Side-chain replacements in an antibody against a colicin/pyocin immunity protein

The target is a colicin/pyocin immunity protein from Gammaproteobacteria: MSRDKLIKLILKIQGNEGTEEETDADIDLLVNSVLDPEAVDYIFHHEWTADFIADKIISYTPMVL

The starting antibody Fv, numbered sequentially along each chain: VH: QVQLVQSGAEVKKPGSSVKVSCKASGGSIDGPTISWVRQAPGQGLEWMGWIAALVGKANYAQKFQGRVIITADESSNTAYMELNSLKSEDTAVYYCAKVYKTVSRRGGSYATIYMDIWGQGTMVTVSS VL: DIVLTQTPLSLPVSLGDQASISCRSSQSLLDSYGNNALHWYLQKPGQSPKLLIYKGSDRASGVPDRFSGSGSGTDFTLKISRVEAEDLGVYFCSQGDPYYPVTFGAGTKLELK

Backbone model:
Amino acid sequence: MSRDKLIKLILKIQGNEGTEEETDADIDLLVNSVLDPEAVDYIFHHEWTADFIADKIISYTPMVL
Amino acid sequence: QVQLVQSGAEVKKPGSSVKVSCKASGGSIDGPTISWVRQAPGQGLEWMGWIAALVGKANYAQKFQGRVIITADESSNTAYMELNSLKSEDTAVYYCAKVYKTVSRRGGSYATIYMDIWGQGTMVTVSS
Amino acid sequence: DIVLTQTPLSLPVSLGDQASISCRSSQSLLDSYGNNALHWYLQKPGQSPKLLIYKGSDRASGVPDRFSGSGSGTDFTLKISRVEAEDLGVYFCSQGDPYYPVTFGAGTKLELK
């Protein structure tokens, strides 16, 4: 799996082109494929490009807060 | 349905290392996050860390930081856990498990984490 | 780290009894969306753990309805309405807050009297 696959998944979610069920499935896939617990928030609560979101997810450093 | 099959039991000497494999079948290793949990004889469960193979990132429990390396190989559909500098107290059954996260659509990123599919376990015995 | 305290540590029963197991968390596991990050597993002798209950009260696929989970925040309970022989083993609670390392309770051994 690669950065390109992550970007494609984010673009698919951002585009909201499928049914609600298809979008929910894509969100579930994203959440289960990355460590960053805020990944979905980056998509829905910011005006960021898929490239930028992907790089934030990839650079995520786990921490206990 | 995904199944996780682990490598066989190992007997190791103190100071050595062990590398346990966890092969996914009926699904891809690079989709799910894979967690590693161990259980010493007669003891409870202890989380060691996990890997998200899609992004190639691992996170470790502080107790194991610096001694454990968790990796995944997409081409063989296999995750690995390597534990270094083995001591007798590392004698345990080591499990891999598929992590599942659920997300509330109302708020986005708040997910709860549980392990729905577990490998059969690998007994690692560390003795002189 | 989030500490989970299970009681009792050993629970002797007769088949057909109701069983009740408690898990208390050192901090609230209730998120802002009303979901509890508390899960229950059963480990039968010689087997790997299996998920029974997730999010405090939701039964995993294939889990009989004699198993029920309840509670919220810091106090959680697993109940078995009529214990069967296949239910014997060690029950673990686990928390899955994504901002904390995963932790488990010490386990409750459900065993015959």

All structures and outcomes here are computed from predicted models of the interface, and none is measured.

Q: The first step is H:W50Y (H: and L: mark the heavy and light chains; target residues have no prefix). This CDR-H2 tryptophan rests against L35. True or false: the variant is predicted to bind less tightly than its parent sequence, the starting design.

A: False; it is predicted to bind more tightly and becomes the parent sequence. Tyrosine keeps the L35 contact, H:W47 reaches L65, H:V55 meets V34, and H:K57 takes over P62 from H:N59. The smaller ring may let these neighbours settle closer.

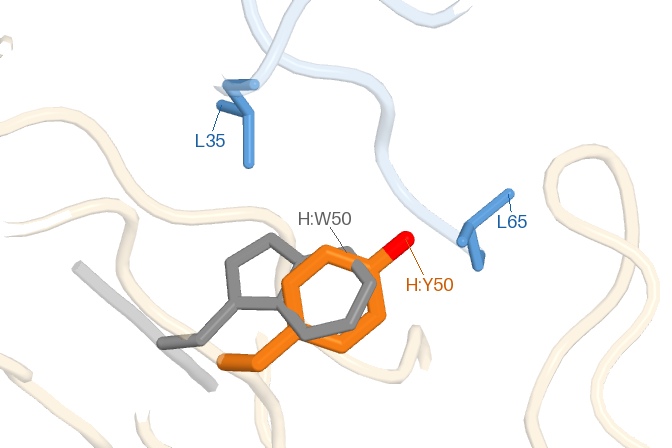
H:W50Y beside L35 and L65, with the old side chain gray, the new one orange and target residues blue. Only one of the repeated predictions is pictured each time, with dashes for its possible hydrogen bonds; the text goes by what most predictions agree on, which may be fewer bonds.

Q: H:S109 in CDR-H3 and L:Y99 in CDR-L3 both hydrogen-bond to E38, and the tyrosine also lies against P37 and M63. Say whether H:S109T+L:Y99H raises predicted binding.

A: It doesn't; predicted binding falls sharply, and the pair is dropped. The complex cannot be modelled reliably. Disturbing both partners of E38 may be the cause, but this step cannot separate the replacements.

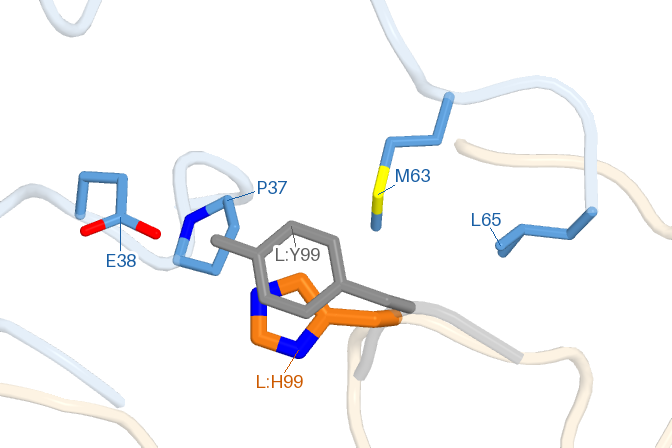
L:Y99H with target residues P37, E38, M63 and L65.

Q: The backbone of H:G31 in CDR-H1 hydrogen-bonds to S33, while H:A52 in CDR-H2 sits against V34 and L35. How does H:G31H+H:A52V compare with the parent sequence in predicted affinity?

A: It is expected to fall short and is set aside. No dependable binding arrangement emerges. Both replacements enlarge very small residues, so crowding at either site is plausible.

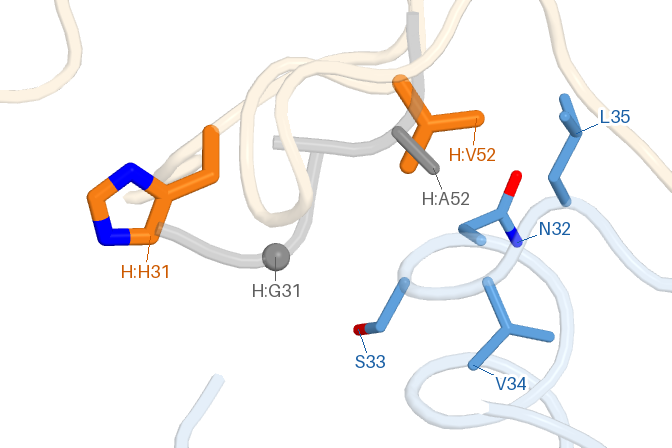
H:G31H+H:A52V with target residues N32, S33, V34 and L35.

Q: In CDR-H3, H:Y100 leans on N32 and H:A111 has no lasting contact. Could you help me understand the effect of H:Y100R+H:A111L on recognition of the target?

A: Predicted recognition improves, and both replacements enter the parent sequence. Arginine forms a salt bridge with D28, and leucine reaches V31 and P37. Pairing opposite charges and covering a nonpolar patch could each help, though neither can be credited alone.

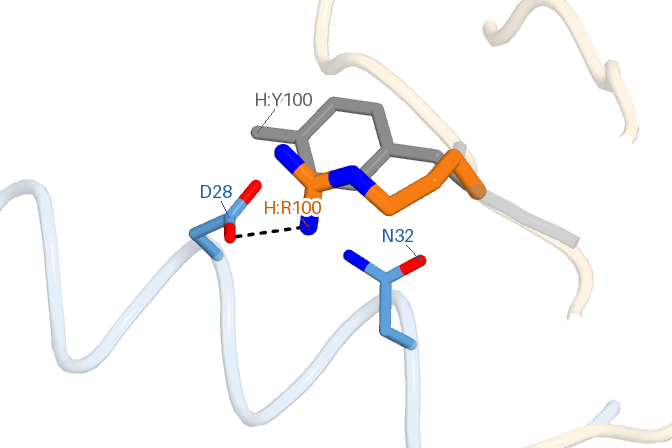
H:Y100R with target residues D28 and N32.

Q: H:N59 in CDR-H2 contacts L35, M63 and L65 and hydrogen-bonds to the M63 backbone. H:R106 in CDR-H3 lies along T23 and I27 and forms a salt bridge with D24. State how H:N59R+H:R106K alters the interaction.

A: The modelled interaction is greatly diminished, so neither is kept. H:R59 hydrogen-bonds to target Y60 and contacts P62 and L65, while H:K106 only grazes F44 and H45. H:G31 and H:T33 gain backbone bonds, but H:S109 loses a bond to D41. One possible cause is that the long arginine cannot reproduce asparagine's fit beside L35 and M63.

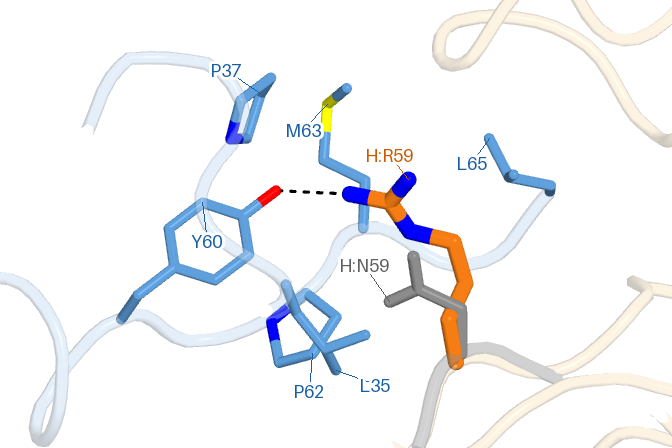
H:N59R with target residues L35, Y60, P62, M63 and L65.

Q: H:T33 in CDR-H1 hydrogen-bonds to the backbone of N32. True or false: H:T33N is predicted to bind less tightly than the parent sequence.

A: True, it is predicted to bind less tightly, and threonine stays. Asparagine merely brushes N32 and V34, and the salt bridge from H:R106 to D24 disappears. The longer amide probably cannot bond where threonine's hydroxyl does.

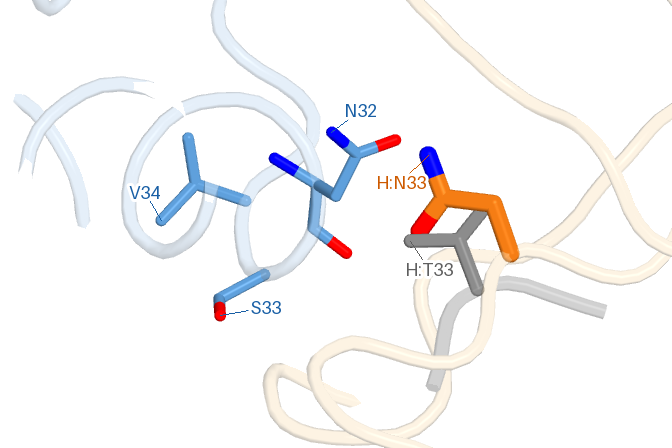
H:T33N with target residues N32, S33 and V34.

Q: L:Y99 rests on P37 and M63 and hydrogen-bonds to the acidic E38. Say whether L:Y99R raises predicted binding.

A: It doesn't; it lowers predicted binding greatly and is discarded. Arginine forms no salt bridge with E38 and only skims M63 and L65. H:T33 and H:L54 gain contacts, but H:N59 leaves L35 and H:S109 loses a bond to D41. A positive charge apparently cannot make up for a well-seated ring.

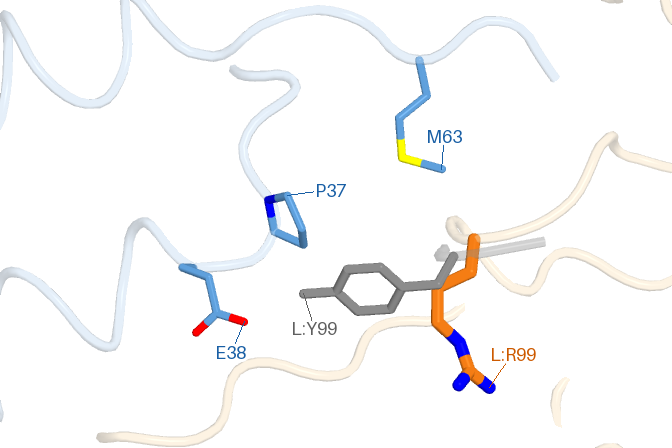
L:Y99R with target residues P37, E38 and M63.

Q: H:L111 covers V31 and P37. I would like to know how H:L111K compares with the parent sequence in predicted affinity.

A: The computed affinities match closely, and leucine is retained. Lysine finds no stable partner and the D24 salt bridge is lost, but H:Y110 takes up the contacts with V31 and P37. This neighbour may compensate by keeping the nonpolar patch covered.

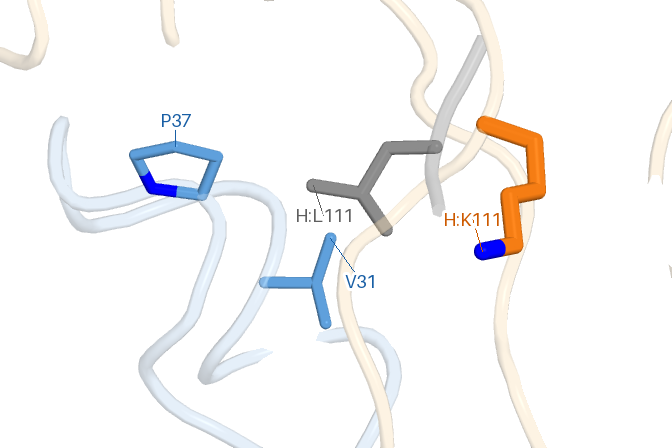
H:L111K with target residues V31 and P37.

Q: H:K101 in CDR-H3 lies against V31, hydrogen-bonds to the backbones of V31 and V34, and bonds to N32 through its own backbone. I wonder what H:K101Y does to recognition.

A: Predicted recognition suffers badly, so lysine remains. The variant has no trustworthy placement on the target. Lysine's flexible chain and terminal amine suit backbone carbonyls, and a bulky, rigid tyrosine probably cannot serve the same pair.

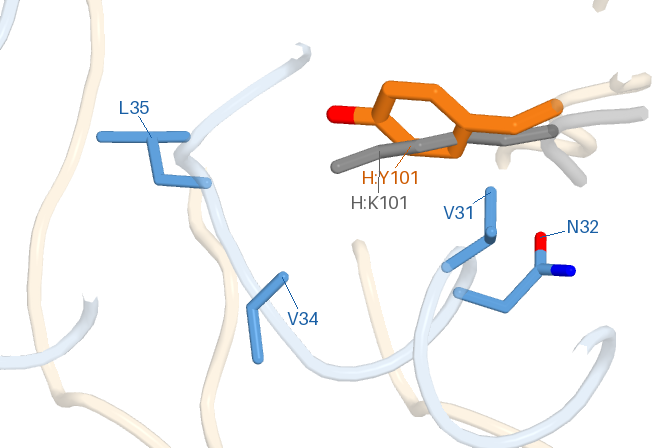
H:K101Y with target residues V31, N32, V34 and L35.

Q: H:G108 in CDR-H3 makes only glancing contact with V40, D41 and H45. State how H:G108F alters the interaction.

A: It leaves the predicted strength about the same and is not adopted. The ring makes no persistent contact, which suggests it finds no pocket. The D24 salt bridge and one bond from H:S109 to D41 go at little apparent cost.

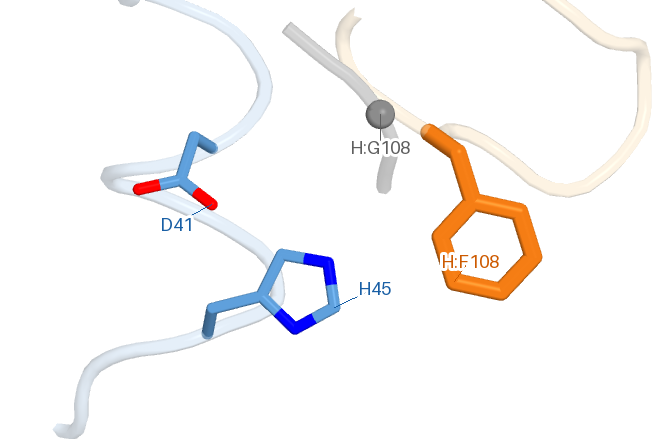
H:G108F with target residues D41 and H45.

Q: In the same loop, the H:G107 backbone hydrogen-bonds to H45, and H:S109 bonds to D41 through both backbone and side chain. True or false: H:G107S+H:S109R is predicted to bind less tightly than the parent sequence.

A: False; predicted binding is roughly equal, and the parent sequence stands. H:R109 forms a salt bridge with E38, while H:S107 scarcely reaches D41 and H45. H:R106 trades D24 for a backbone bond to H45, and H:Y110 meets V31 and P37 as H:L111 leaves P37. Gains and losses seem to cancel.

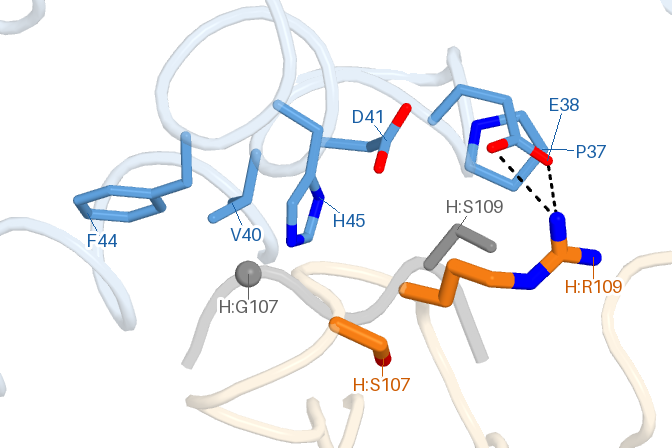
H:G107S+H:S109R with target residues P37, E38, D41 and H45.

Q: L:Y99H now comes alone, replacing the tyrosine that contacts P37, E38 and M63. Say whether it raises predicted binding.

A: It doesn't; predicted binding drops steeply, and tyrosine is kept. Histidine makes only faint contact with those residues and L65, and the D24 salt bridge is lost. Its smaller, more polar ring probably cannot span the site. This replacement could by itself explain the second step's result, although the parent sequence has since changed.

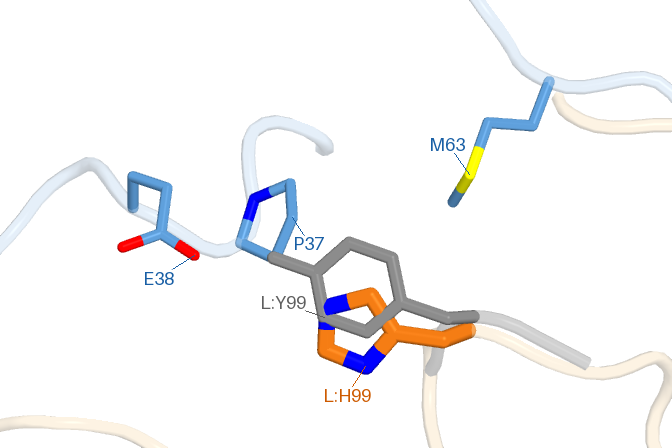
L:Y99H with target residues P37, E38 and M63.

Q: L:Y99V puts a small nonpolar residue in place of that same partner of P37, E38 and M63. How does its predicted affinity compare with that of the parent sequence?

A: It falls short in the prediction and is not kept, though it costs less than arginine or histidine. Valine holds M63 but gives up P37 and the E38 hydrogen bond. Keeping some hydrophobic contact may soften the loss.

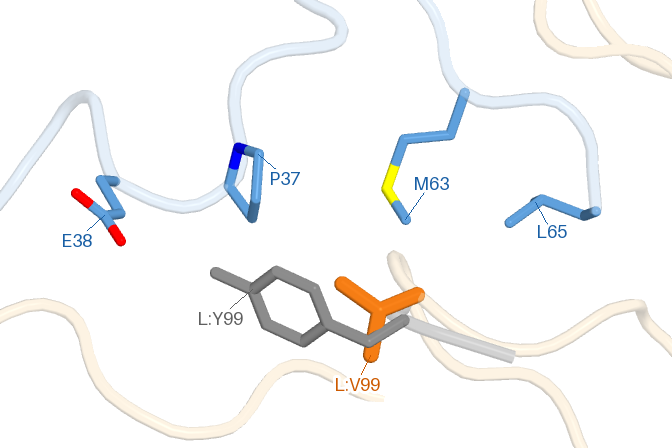
L:Y99V with target residues P37, E38, M63 and L65.

Q: In CDR-H2, H:A52 fits against V34 and L35, while H:L54 contacts S2 and S33 and makes a backbone hydrogen bond to S2. Could you explain the effect of H:A52Y+H:L54F on recognition?

A: Modelled recognition suffers severely, and the pair is rejected. The structure is too uncertain to show new contacts. As with the earlier valine, a larger residue at H:52 may crowd V34 and L35, but neither step isolates that position.

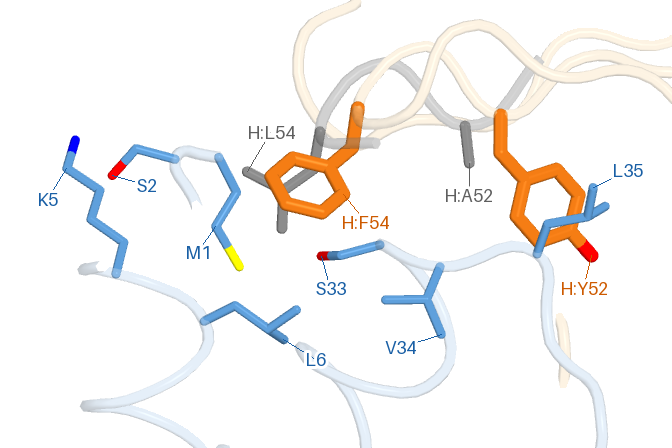
H:A52Y+H:L54F with target residues S2, K5, S33, V34 and L35.

Q: H:R106 contacts T23 and I27 and pairs with D24. State how H:R106S alters the interaction.

A: Its computed strength is essentially unaltered, and arginine stays. Serine gives up those contacts and just brushes F44 and H45, so the salt bridge appears dispensable. This also points to H:N59R as the likelier cause of the fifth step's loss.

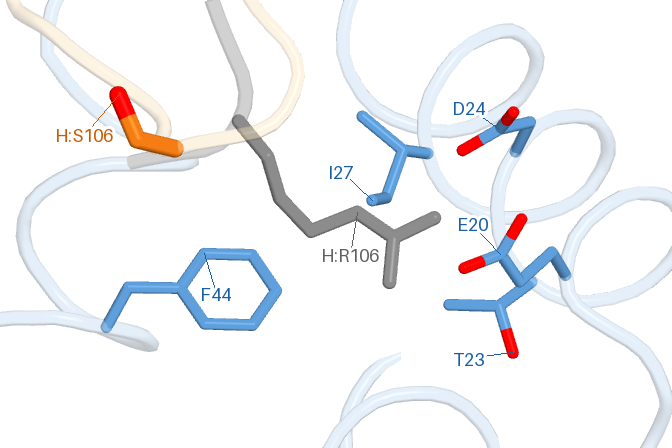
H:R106S with target residues T23, D24, I27 and F44.

Q: H:P32 in CDR-H1 has no consistent contact with the target. True or false: H:P32Y is predicted to bind less tightly than the parent sequence.

A: False; it is predicted to bind far more tightly and becomes the parent sequence. Tyrosine touches N32 only lightly, too little to explain the gain. Next door, H:T33 gains a backbone-to-backbone hydrogen bond with N32, so the loop may sit better without proline. That bond also appears in some poorer variants, so it is unlikely to be the whole reason.

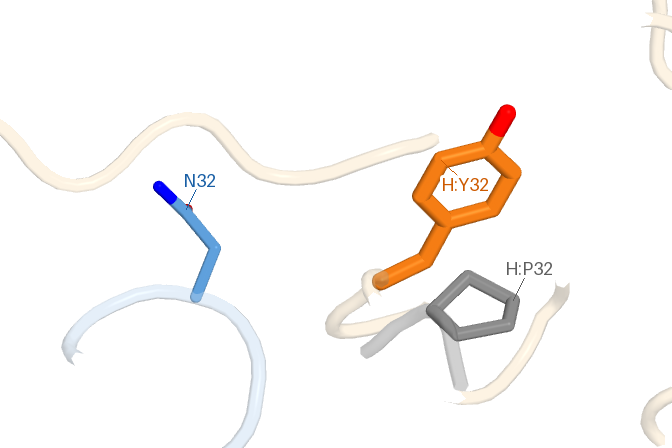
H:P32Y with target residue N32.

Q: H:Y32 grazes N32, and H:L54 now rests against S2, K5 and S33. Say whether H:Y32L+H:L54I raises predicted binding.

A: It doesn't; predicted binding is much lower, and neither is carried forward. H:L32 still only grazes N32, while H:I54 shifts to M1, touching it and bonding backbone to backbone. H:Y60 gains a backbone bond with M63, but H:D30 loses its salt bridge with K5, H:N59 its L65 contact and H:S109 its backbone bond to D41. The missing ring, isoleucine's branch near the backbone, or both may unsettle the fit.

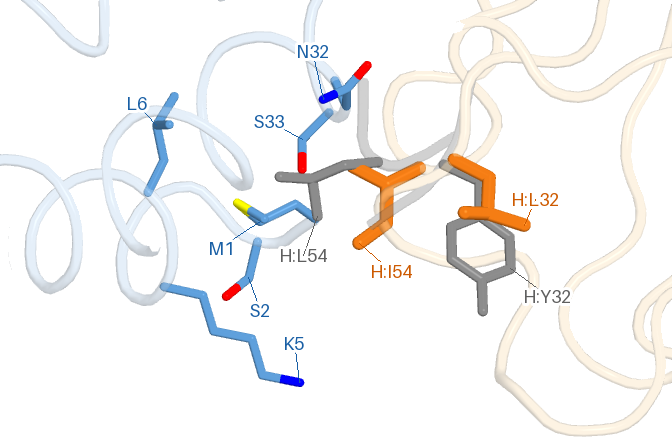
H:Y32L+H:L54I with target residues M1, S2, K5, N32 and S33.

The best design carries H:P32Y+H:W50Y+H:Y100R+H:A111L. Its interface is modelled with confidence, and it is predicted to bind far better than the starting design.

Its sequence is: VH: QVQLVQSGAEVKKPGSSVKVSCKASGGSIDGYTISWVRQAPGQGLEWMGYIAALVGKANYAQKFQGRVIITADESSNTAYMELNSLKSEDTAVYYCAKVRKTVSRRGGSYLTIYMDIWGQGTMVTVSS VL: DIVLTQTPLSLPVSLGDQASISCRSSQSLLDSYGNNALHWYLQKPGQSPKLLIYKGSDRASGVPDRFSGSGSGTDFTLKISRVEAEDLGVYFCSQGDPYYPVTFGAGTKLELK

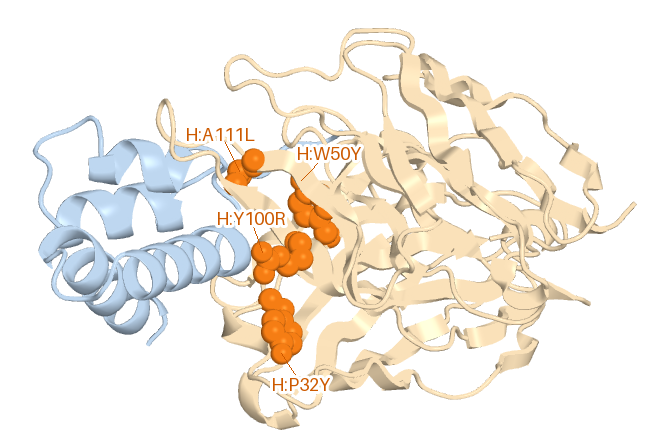
The whole final complex, with the target pale blue, the binder pale orange and side chains that differ from the start as orange spheres.

The predictions favor a binder that hydrogen-bonds to the target's backbone from V31 to V34, using threonine at H:33 and lysine at H:101. Nearby, they prefer tyrosine to tryptophan at H:50, against L35, and strongly prefer tyrosine to proline at H:32. At L:99, tyrosine outdoes every alternative tried, probably because it both covers P37 and M63 and bonds to E38. Arginine at H:100, facing D28, and leucine at H:111, over V31 and P37, are favored as a pair, although lysine does about as well at H:111.

Paired replacements suggest, less firmly, keeping H:31 and H:52 small, leucine at H:54, and asparagine at H:59 beside the target's C-terminal tail. The stretch from H:106 to H:109 accepts several changes without gain. What the predictions disfavor is extra bulk near V34 and L35, and giving up a fitted ring or a hydrogen bond to the target's backbone for a side chain that offers only more size or charge.